# Fitting a minibinder to a bacterial thiamine-binding protein

This site asks a binder to do two kinds of chemistry at once. Its β-strands present greasy side chains that favor burial, yet close beside them lie charged groups of both signs, which are costly to take out of water without a partner. The target is a bacterial protein annotated as containing a thiamine-binding domain, and the binder is a helical, 66-residue minibinder.

Target sequence: MAMVAVSISPIGTGETSVSHFVAEAERVLARYPALNYRLDPMFTTIEGDLSTIFAAIQEMHEALVAMGAKRLSTVIKIDDRRDVHHSMDEKVAAVLAKLNGEGASEWE

Starting binder: SESVLERAARLYREGELEKMSDDELFALRDELMDAFLEYLWDGDPRVEDARFLLRQIEAEIFRNNQ

A model of the two together, with the target as the first chain:
């Protein structure tokens, strides 16, 4: 499970408003029901499977280019917490296992 | 010392974002995005202030590059 902050910035469009680029990005993200997202102007937060997030970002790029963007500057910051101390599902499972007294092997 | 959130808020309040170079805006955005993701993961209410300030920084970058 990853949390991603992404900014896709069209460059040199000559436009003063981002609203139609934002609307197109929303249409792309609506096709990914497995992702949880919050789209804000010029800044999108996405939570879900990382490979699916990359696919959605790539599709957003293609959609904006199809709308006439000729240059995109994109920043992607990924917080992919896979260690056993940060996964909420793993933390809950570890707590339940301890409460149930399992003794098959020691915790790692 | 001043957190990146406090620094971004001060720069925004003082009207300094519009005076920053792209390199300075990129650096501020990068650091604030780290804080934003930490707040988001932890459920910290500061996440909304960070989100707002990130939007203002992105708007300046967009304006500068049109």
């Amino acid at each position: 499970m990853a949390m991603v902050a992404v900014s896709i910035s069209p460059i040199g469009t000559g436009e003063t408003s981002v609203s139609h680029f934002v609307a197109e990005a929303e249409r792309v993200l609506a096709r990914y029901p497995a992702l949880n997202y919050r789209l804000d102007p010029m800044f999108t937060t996405i939570e879900g499977d990382l490979s699916t997030i990359f696919a959605a970002i790539q599709e957003m790029h293609e959609a904006l280019v199809a709308m006439g963007a000729k240059r995109l500057s994109t920043v992607i910051k990924i917080d992919d917490r896979r260690d056993v101390h940060h996964s909420m599902d793993e933390k809950v499972a570890a707590v339940l296992a301890k409460l149930n007294g399992e003794g098959a092997s020691e915790w790692e | 010392s001043e957190s990146v959130l406090e620094r971004a808020a001060r720069l925004y309040r003082e009207g300094e974002l519009e005076k920053m170079s792209d390199d300075e805006l990129f650096a501020l955005r990068d650091e604030l995005m780290d804080a934003f993701l930490e707040y988001l993961w932890d459920g910290d209410p500061r996440v909304e202030d960070a989100r707002f300030l990130l939007r203002q920084i992105e708007a300046e970058i967009f304006r500068n590059n049109q």

Every structure and binding outcome here is computed, and none is measured. Each round makes several substitutions in the current lead, the best binder so far, so an outcome belongs to the whole set. Substituted residues are always the binder's.

## Round 1

We begin on helix 2, with glutamate in place of Asp34, serine in place of Leu37 and glutamate in place of Trp41. Asp34 pairs with the target's Lys77, Leu37 lies against its Met3, Ala5, Lys77 and Asp79, and Trp41 covers its Met3 and Arg81.

This form of the binder is predicted to grip less tightly, and it has no reliable pose. Losing two hydrophobic side chains probably leaves the target's Met3 poorly covered.

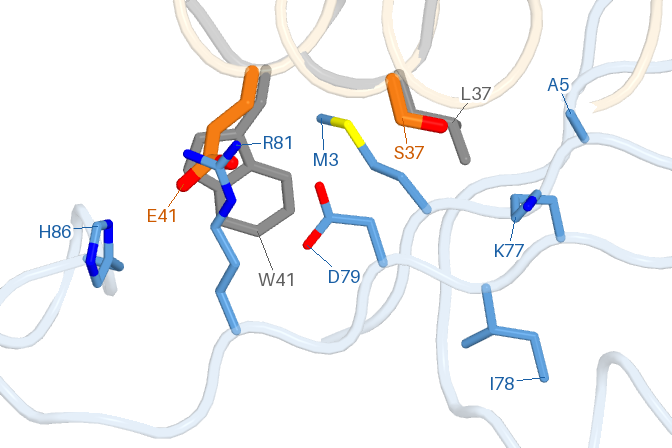
Glu41 and Ser37, overlaid on the lead's pose near target Met3, Lys77 and Arg81, with old side chains gray, new ones orange and target residues blue. The close-ups each come from a single predicted structure, whose polar contacts are dashed; the description keeps to bonds found in a majority of the models.

## Round 2

Next come valine in place of Leu37, glutamine in place of Glu38 and phenylalanine in place of Trp41. Glu38 pairs with the target's Arg81 but sits near its like-charged Asp79, while the other two share its Met3.

At a quick pass, the set seems to hurt predicted binding, and the complex is uncertain. Staying hydrophobic at 37 and 41 is apparently not enough, though the lost charge pair may also matter.

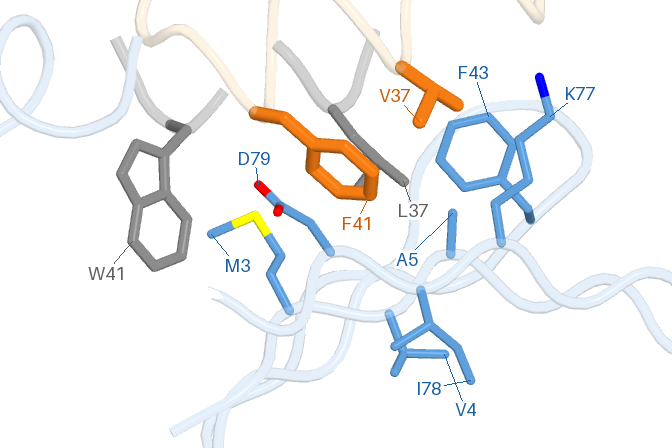
Phe41 and Val37 near target Met3, Ala5 and Lys77.

## Round 3

Here we put lysine in place of Arg29, which touches the target's Val75, and aspartate in place of Met33, which rests on its Phe43, Val75 and Lys77.

Relative to the current lead, the pair seems to disfavor complex formation in the model. No clear pose emerges, plausibly because a carboxylate is costly to bury on that greasy patch.

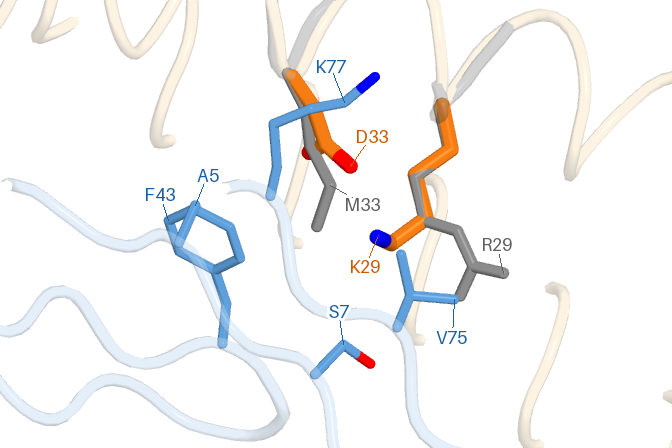
Asp33 and Lys29, overlaid on the lead's pose near target Phe43, Val75 and Lys77.

## Round 4

Consider lysine in place of Leu37, beside the target's Lys77, and alanine in place of Arg51. From helix 3, Arg51 packs against the target's Arg38 and Phe43, pairs with its Asp40 and hydrogen-bonds to its Thr45.

Predicted affinity is lowered, and the binder's placement is unsure. Alanine cannot span those partners, and the new lysine may repel the target's Lys77.

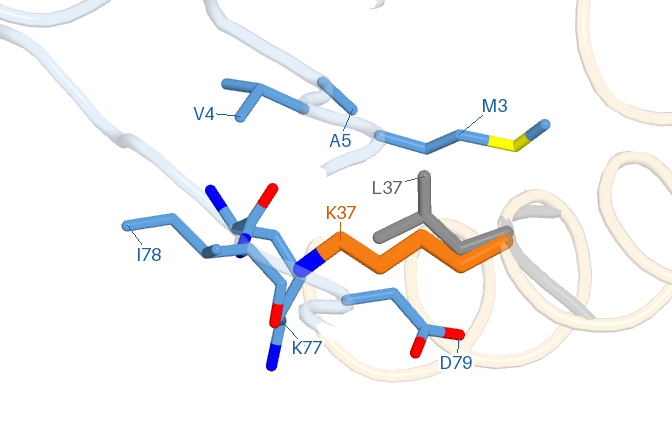
Lys37, overlaid on the lead's pose near target Met3, Lys77 and Asp79.

## Round 5

Now we try tryptophan in place of Phe36, which sits on the target's Ala5, Phe43 and Thr45, and methionine in place of Glu48, the partner of its Arg38.

My reading of the prediction is that binding weakens. With no dependable pose, a crowded ring and a lost salt bridge are both possible causes.

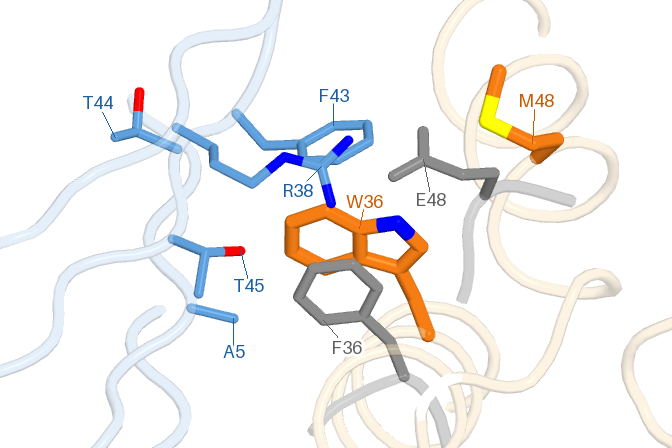
Trp36 and Met48 near target Ala5, Arg38, Phe43 and Thr45.

## Round 6

This round has phenylalanine in place of Arg51 and histidine in place of Arg55. Both arginines touch the target's Asp40.

This form is expected to hold the target less tightly, and it fails to settle into place. Rings may suit this charged edge less well than flexible chains do.

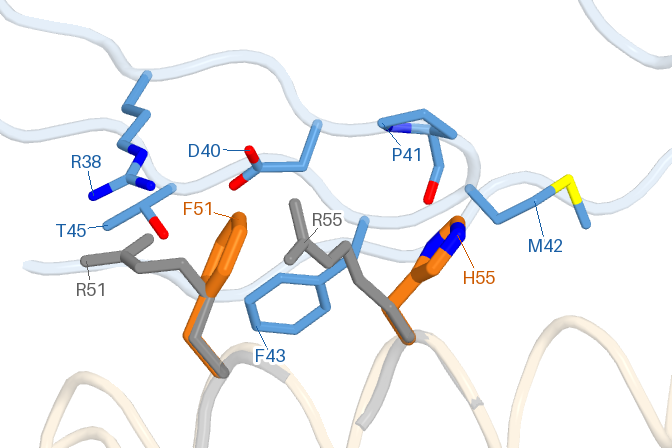
Phe51 and His55, overlaid on the lead's pose near target Arg38, Asp40 and Phe43.

## Round 7

We put threonine in place of Asp30, arginine in place of Met33 and glutamate in place of Arg55. Asp30 and Met33 meet the target's Lys77, the former through a salt bridge, and Arg55 meets its Asp40.

At first look, modelled binding suffers, and the pose is unresolved. Arg33 and Glu55 would each face a like charge, which may explain it.

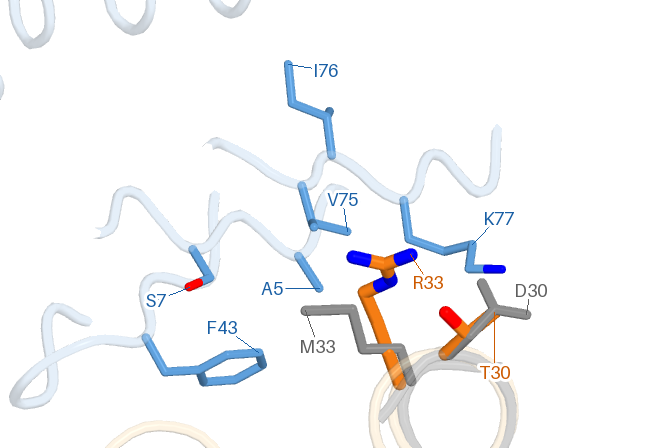
Arg33 and Thr30, overlaid on the lead's pose near target Phe43, Val75 and Lys77.

## Round 8

The substitutions are methionine in place of Leu40, isoleucine in place of Arg55 and leucine in place of Phe62. Leu40 touches the target's Met3, Arg55 its Asp40, and Phe62 its Pro10, Val18 and Met42.

Predicted complex formation seems essentially unaffected, so the lead stays. Met40 and Ile55 keep the old partners, while Leu62 reaches only the target's Met42. The binder's Asn65 loses its contacts and its Met33 gains the target's Ala5. The contacts do not explain why the losses cost so little.

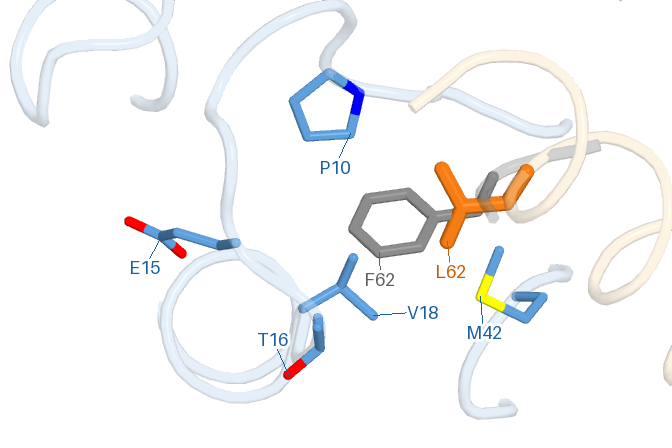
Leu62 near target Pro10, Val18 and Met42.

## Round 9

Consider glutamate in place of Arg51, phenylalanine in place of Glu58 and glutamine in place of Asn65. Arg51 pairs with the target's Asp40, Glu58 hydrogen-bonds to its Ser7 and touches its Met42, and Asn65 meets its Ile11 and Gly12 backbone.

Computed affinity is neither clearly raised nor lowered, and the set is not kept. Glu51 now pairs with the target's Arg38 while facing its Asp40, so either charge can find a partner here. Phe58 covers the target's Ser7, Met42 and Phe43, perhaps offsetting the backbone hydrogen bond lost with Gln65.

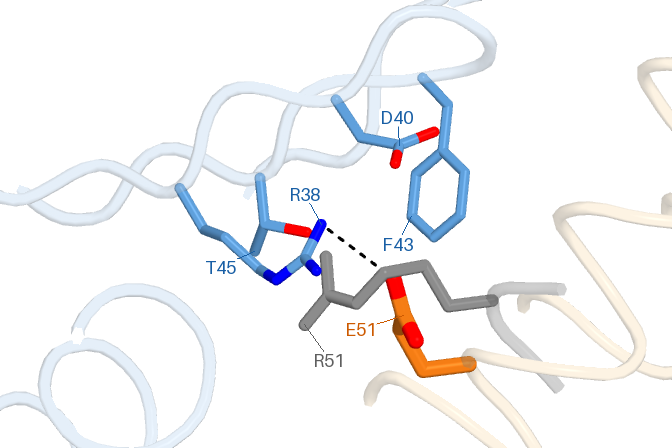
Glu51 near target Arg38, Asp40 and Phe43.

## Round 10

Next is histidine in place of Leu37, which covers the target's Met3 and Ala5, with tyrosine in place of Arg51, which lies by its Arg38 and Asp40.

My guess from the model is that binding weakens, and no firm pose appears. Rigid rings may fit these spots poorly.

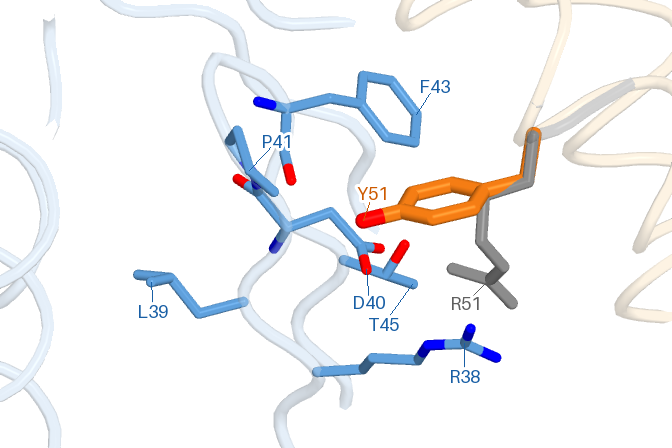
Tyr51, overlaid on the lead's pose near target Arg38, Asp40 and Phe43.

## Round 11

We try tyrosine in place of both Glu38 and Trp41, which meet the target's Arg81, and valine in place of Phe62, which touches its Pro10, Val18 and Met42.

This form is predicted to grip less tightly, with its position in doubt. The salt bridge from Glu38 is no longer possible, and valine may be too short to reach the target.

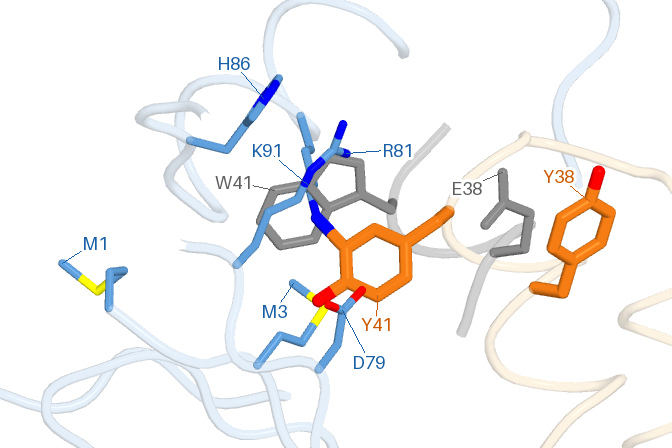
Tyr41 and Tyr38 near target Met3, Asp79 and Arg81.

## Round 12

Here we have tyrosine in place of Phe26, on helix 2, and methionine in place of Ala59, on helix 3. Neither original residue touches the target consistently.

At a quick pass, the pair seems to help predicted binding, and it becomes the current lead. Met59 reaches the target's Val18, while Tyr26 still has no regular partner. Added hydrophobic contact is the likelier cause, though neither change is tested alone.

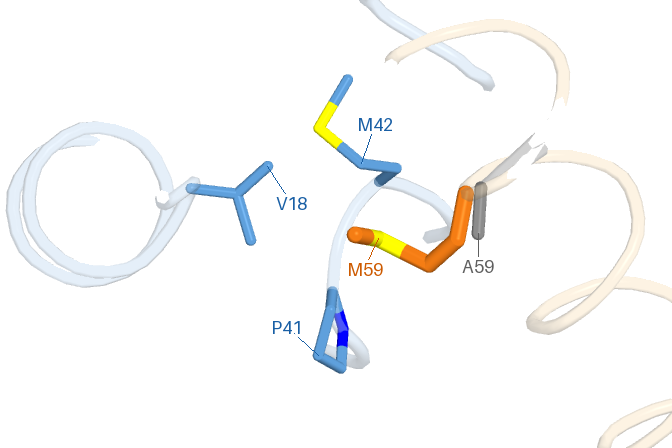
Met59 near target Val18, Pro41 and Met42.

## Round 13

Now come lysine in place of Glu48, lysine in place of Arg55 and glutamate in place of Phe62. In this lead, Glu48 pairs with the target's Arg38 and Arg55 with its Asp40, while Phe62 touches its Pro10, Glu15, Val18 and Met42.

Relative to the current lead, the model disfavors complex formation and offers no trustworthy pose. Lys48 and Glu62 would each approach a like charge, and Glu62 also gives up hydrophobic packing.

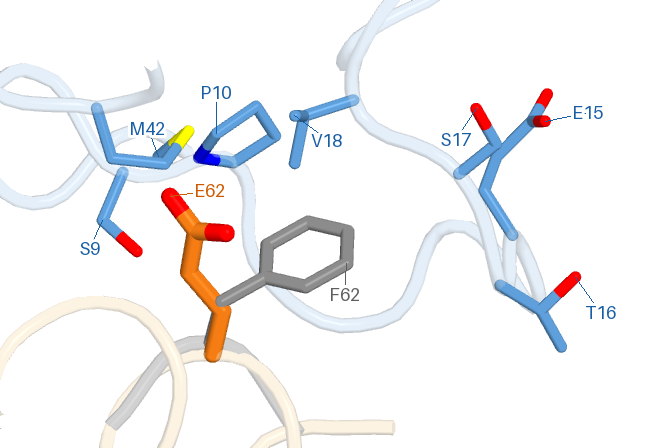
Glu62, overlaid on the lead's pose near target Pro10, Glu15, Val18 and Met42.

## Round 14

Consider arginine in place of Trp41, phenylalanine in place of Glu58 and valine in place of Glu60. Trp41 touches the target's Met3 and Arg81 and hydrogen-bonds to its Asp79. Glu58 meets the target's Ser7 and Met42, and Glu60 has no regular partner.

Predicted affinity is raised, and all three substitutions carry forward. Arg41 keeps the packing and forms a salt bridge with the target's Asp79, a pairing unavailable to the glutamate, phenylalanine and tyrosine tried earlier. Phe58 lies on the target's Ser7 and Phe43, while Val60 stays clear. These gains presumably outweigh the salt bridge that the binder's Asp30 loses.

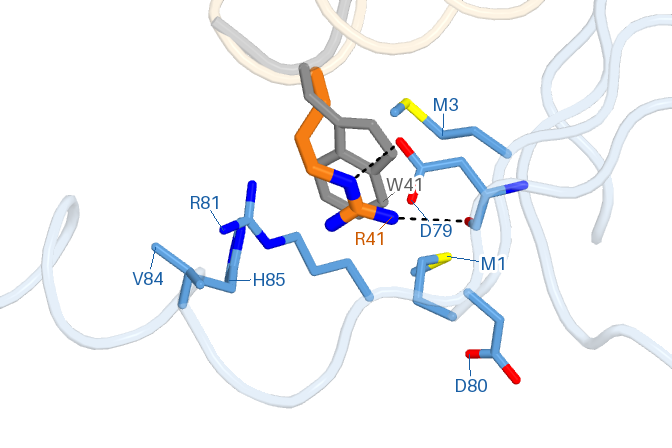
Arg41 near target Met3, Asp79 and Arg81.

## Round 15

We put glutamate in place of Asp30, phenylalanine in place of Leu37 and lysine in place of Arg51. Asp30 touches the target's Lys77, Leu37 its Met3, Ala5 and Lys77, and Arg51 its Arg38, Asp40, Phe43 and Thr45.

I read the prediction as much weaker binding. Phe37 spreads onto the target's Val4, Ile78 and Asp79, but Glu30 only grazes the surface. Lys51 leaves the target's Phe43 and Thr45 and pairs with its Glu106, and the binder's Glu48 loses its salt bridge. The larger ring may disturb the neighboring fit, so more contact need not mean a better design.

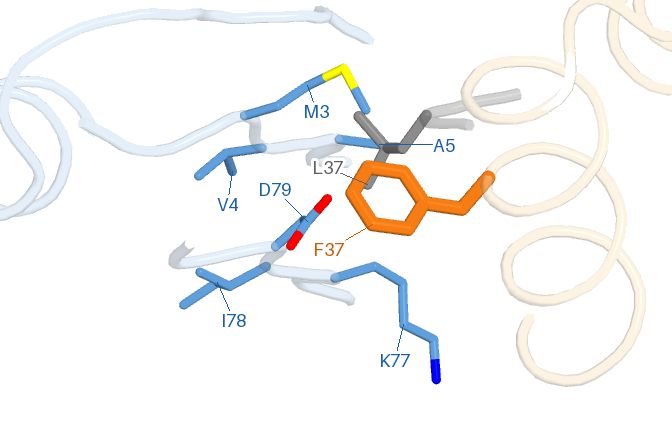
Phe37 near target Met3, Val4, Ala5 and Lys77.

## Round 16

This round has glutamate in place of Asp30, tryptophan in place of Leu40 and leucine in place of Phe58. Asp30 touches the target's Lys77, Leu40 only its Met3, and Phe58 its Ser7 and Phe43.

This form is predicted to grip far more tightly, and it becomes the current lead. Trp40 stretches across the target's Met3, Val4, Thr45 and Glu47, although the binder's Leu37 gives up some packing nearby. Leu58 adds the target's Met42, and Glu30 pairs with its Lys77.

The binder's Arg29 gains hydrogen bonds to the target's Ser9 and Ser73. Those bonds and Glu30 also appear in round 15, so Trp40 and Leu58 are the likelier sources of the gain.

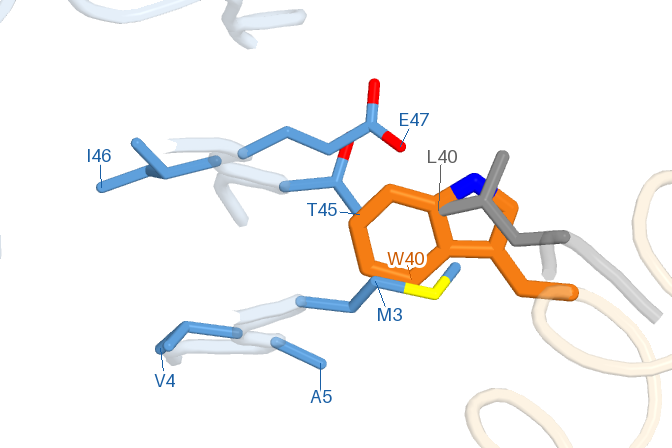
Trp40 near target Met3, Val4, Thr45 and Glu47.

## Round 17

We try aspartate in place of Met33 and tyrosine in place of Arg51. Met33 now spans the target's Ala5, Val6, Ser7, Phe43, Val75 and Lys77, while Arg51 pairs with its Asp40.

At first look, modelled binding suffers badly, with no convincing pose. A charge on the hydrophobic center and a ring on the charged edge are both plausible causes, as in rounds 3 and 10.

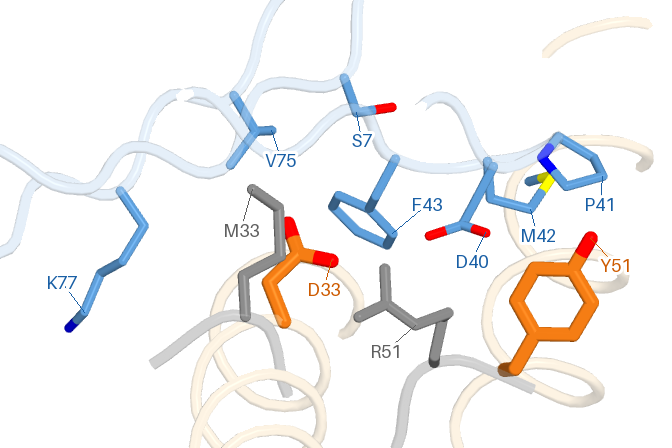
Asp33 and Tyr51 near target Asp40, Phe43, Val75 and Lys77.

## Round 18

Next come isoleucine in place of Tyr26, methionine in place of Glu30 and valine in place of Ile61. Tyr26 brushes the target's Ile11 and Ser73, Glu30 pairs with its Lys77, and Ile61 grazes its Ser9.

Relative to the current lead, predicted complex formation is strongly disfavored. Met30 rests on the target's Val75 and Lys77 but cannot form a salt bridge, and Ile26 and Val61 lose touch. The lost pairing may contribute, but these modest changes do not fully explain so large a drop.

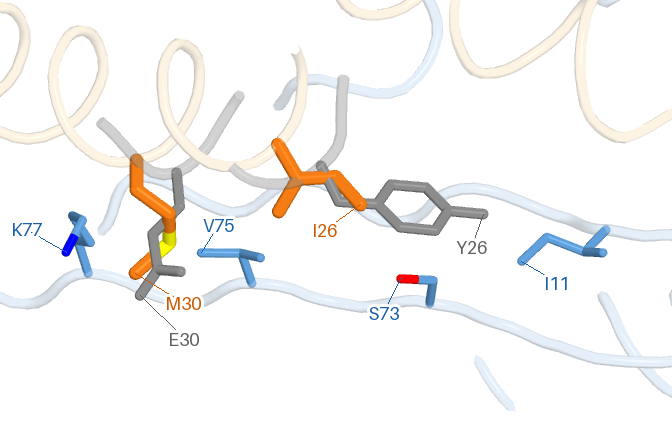
Met30 and Ile26 near target Ile11, Ser73, Val75 and Lys77.

## Round 19

Consider asparagine in place of Trp40, glutamine in place of Arg51 and isoleucine in place of Leu58. Trp40 covers the target's Met3, Val4, Thr45 and Glu47, Arg51 pairs with its Asp40, and Leu58 rests on its Ser7, Met42 and Phe43.

Expected affinity is sharply lowered, and the pose becomes uncertain. Asparagine cannot cover the same surface, glutamine has no charge to pair, and β-branched isoleucine may sit less easily in the helix.

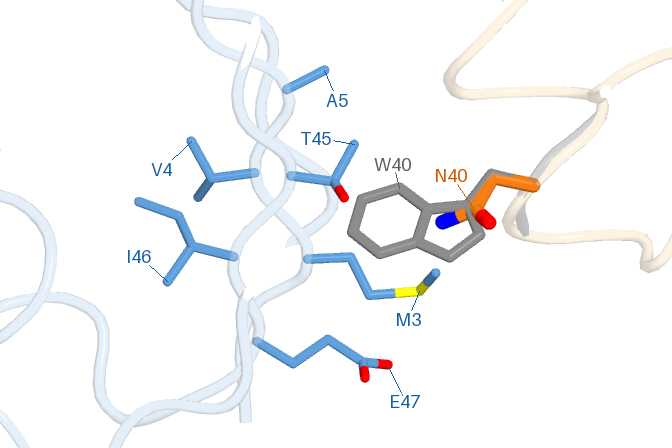
Asn40, overlaid on the lead's pose near target Met3, Val4, Thr45 and Glu47.

## What this target wants

The best design is the lead from round 16, which has a confidently modelled interface and is predicted to bind far better than the start. It carries Tyr26, Glu30, Trp40, Arg41, Leu58, Met59 and Val60.

Final binder: SESVLERAARLYREGELEKMSDDELYALREELMDAFLEYWRDGDPRVEDARFLLRQILMVIFRNNQ

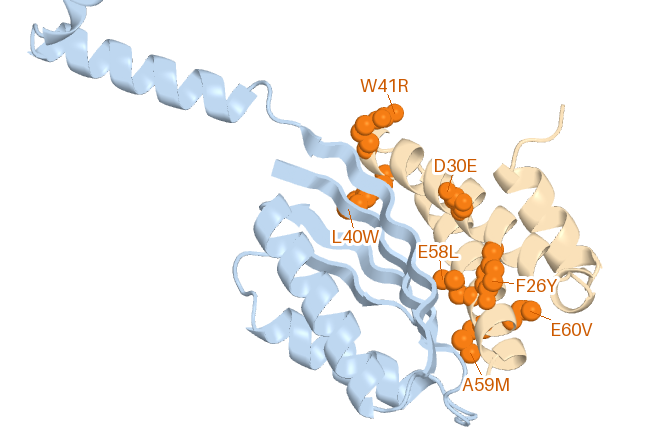
The final complex, with the target pale blue, the binder pale orange and side chains that differ from the start as orange spheres.

The predictions favor a continuous hydrophobic face. On the binder's helix 2, Met33, Phe36 and Leu37 cover the central strands, and a broad ring at 40 extends that cover to the target's Met3 and Thr45. On helix 3, Leu54, Leu58, Met59 and Phe62 follow the target's Phe43, Met42 and Val18. Leucine at 62 appears tolerable.

Around that face, the predictions favor matched charges: binder acids at 30 and 34 for the target's Lys77, arginine at 41 for its Asp79, and glutamate at 48 for its Arg38. Binder position 51 seems to suit arginine, with glutamate tolerated in one combination.

The predictions argue against a charge at binder position 33 or 62, a small polar residue at 40, a ring or uncharged residue at 51, and any of the tested replacements for Leu37. Because substitutions always come in sets, each of these preferences remains an inference.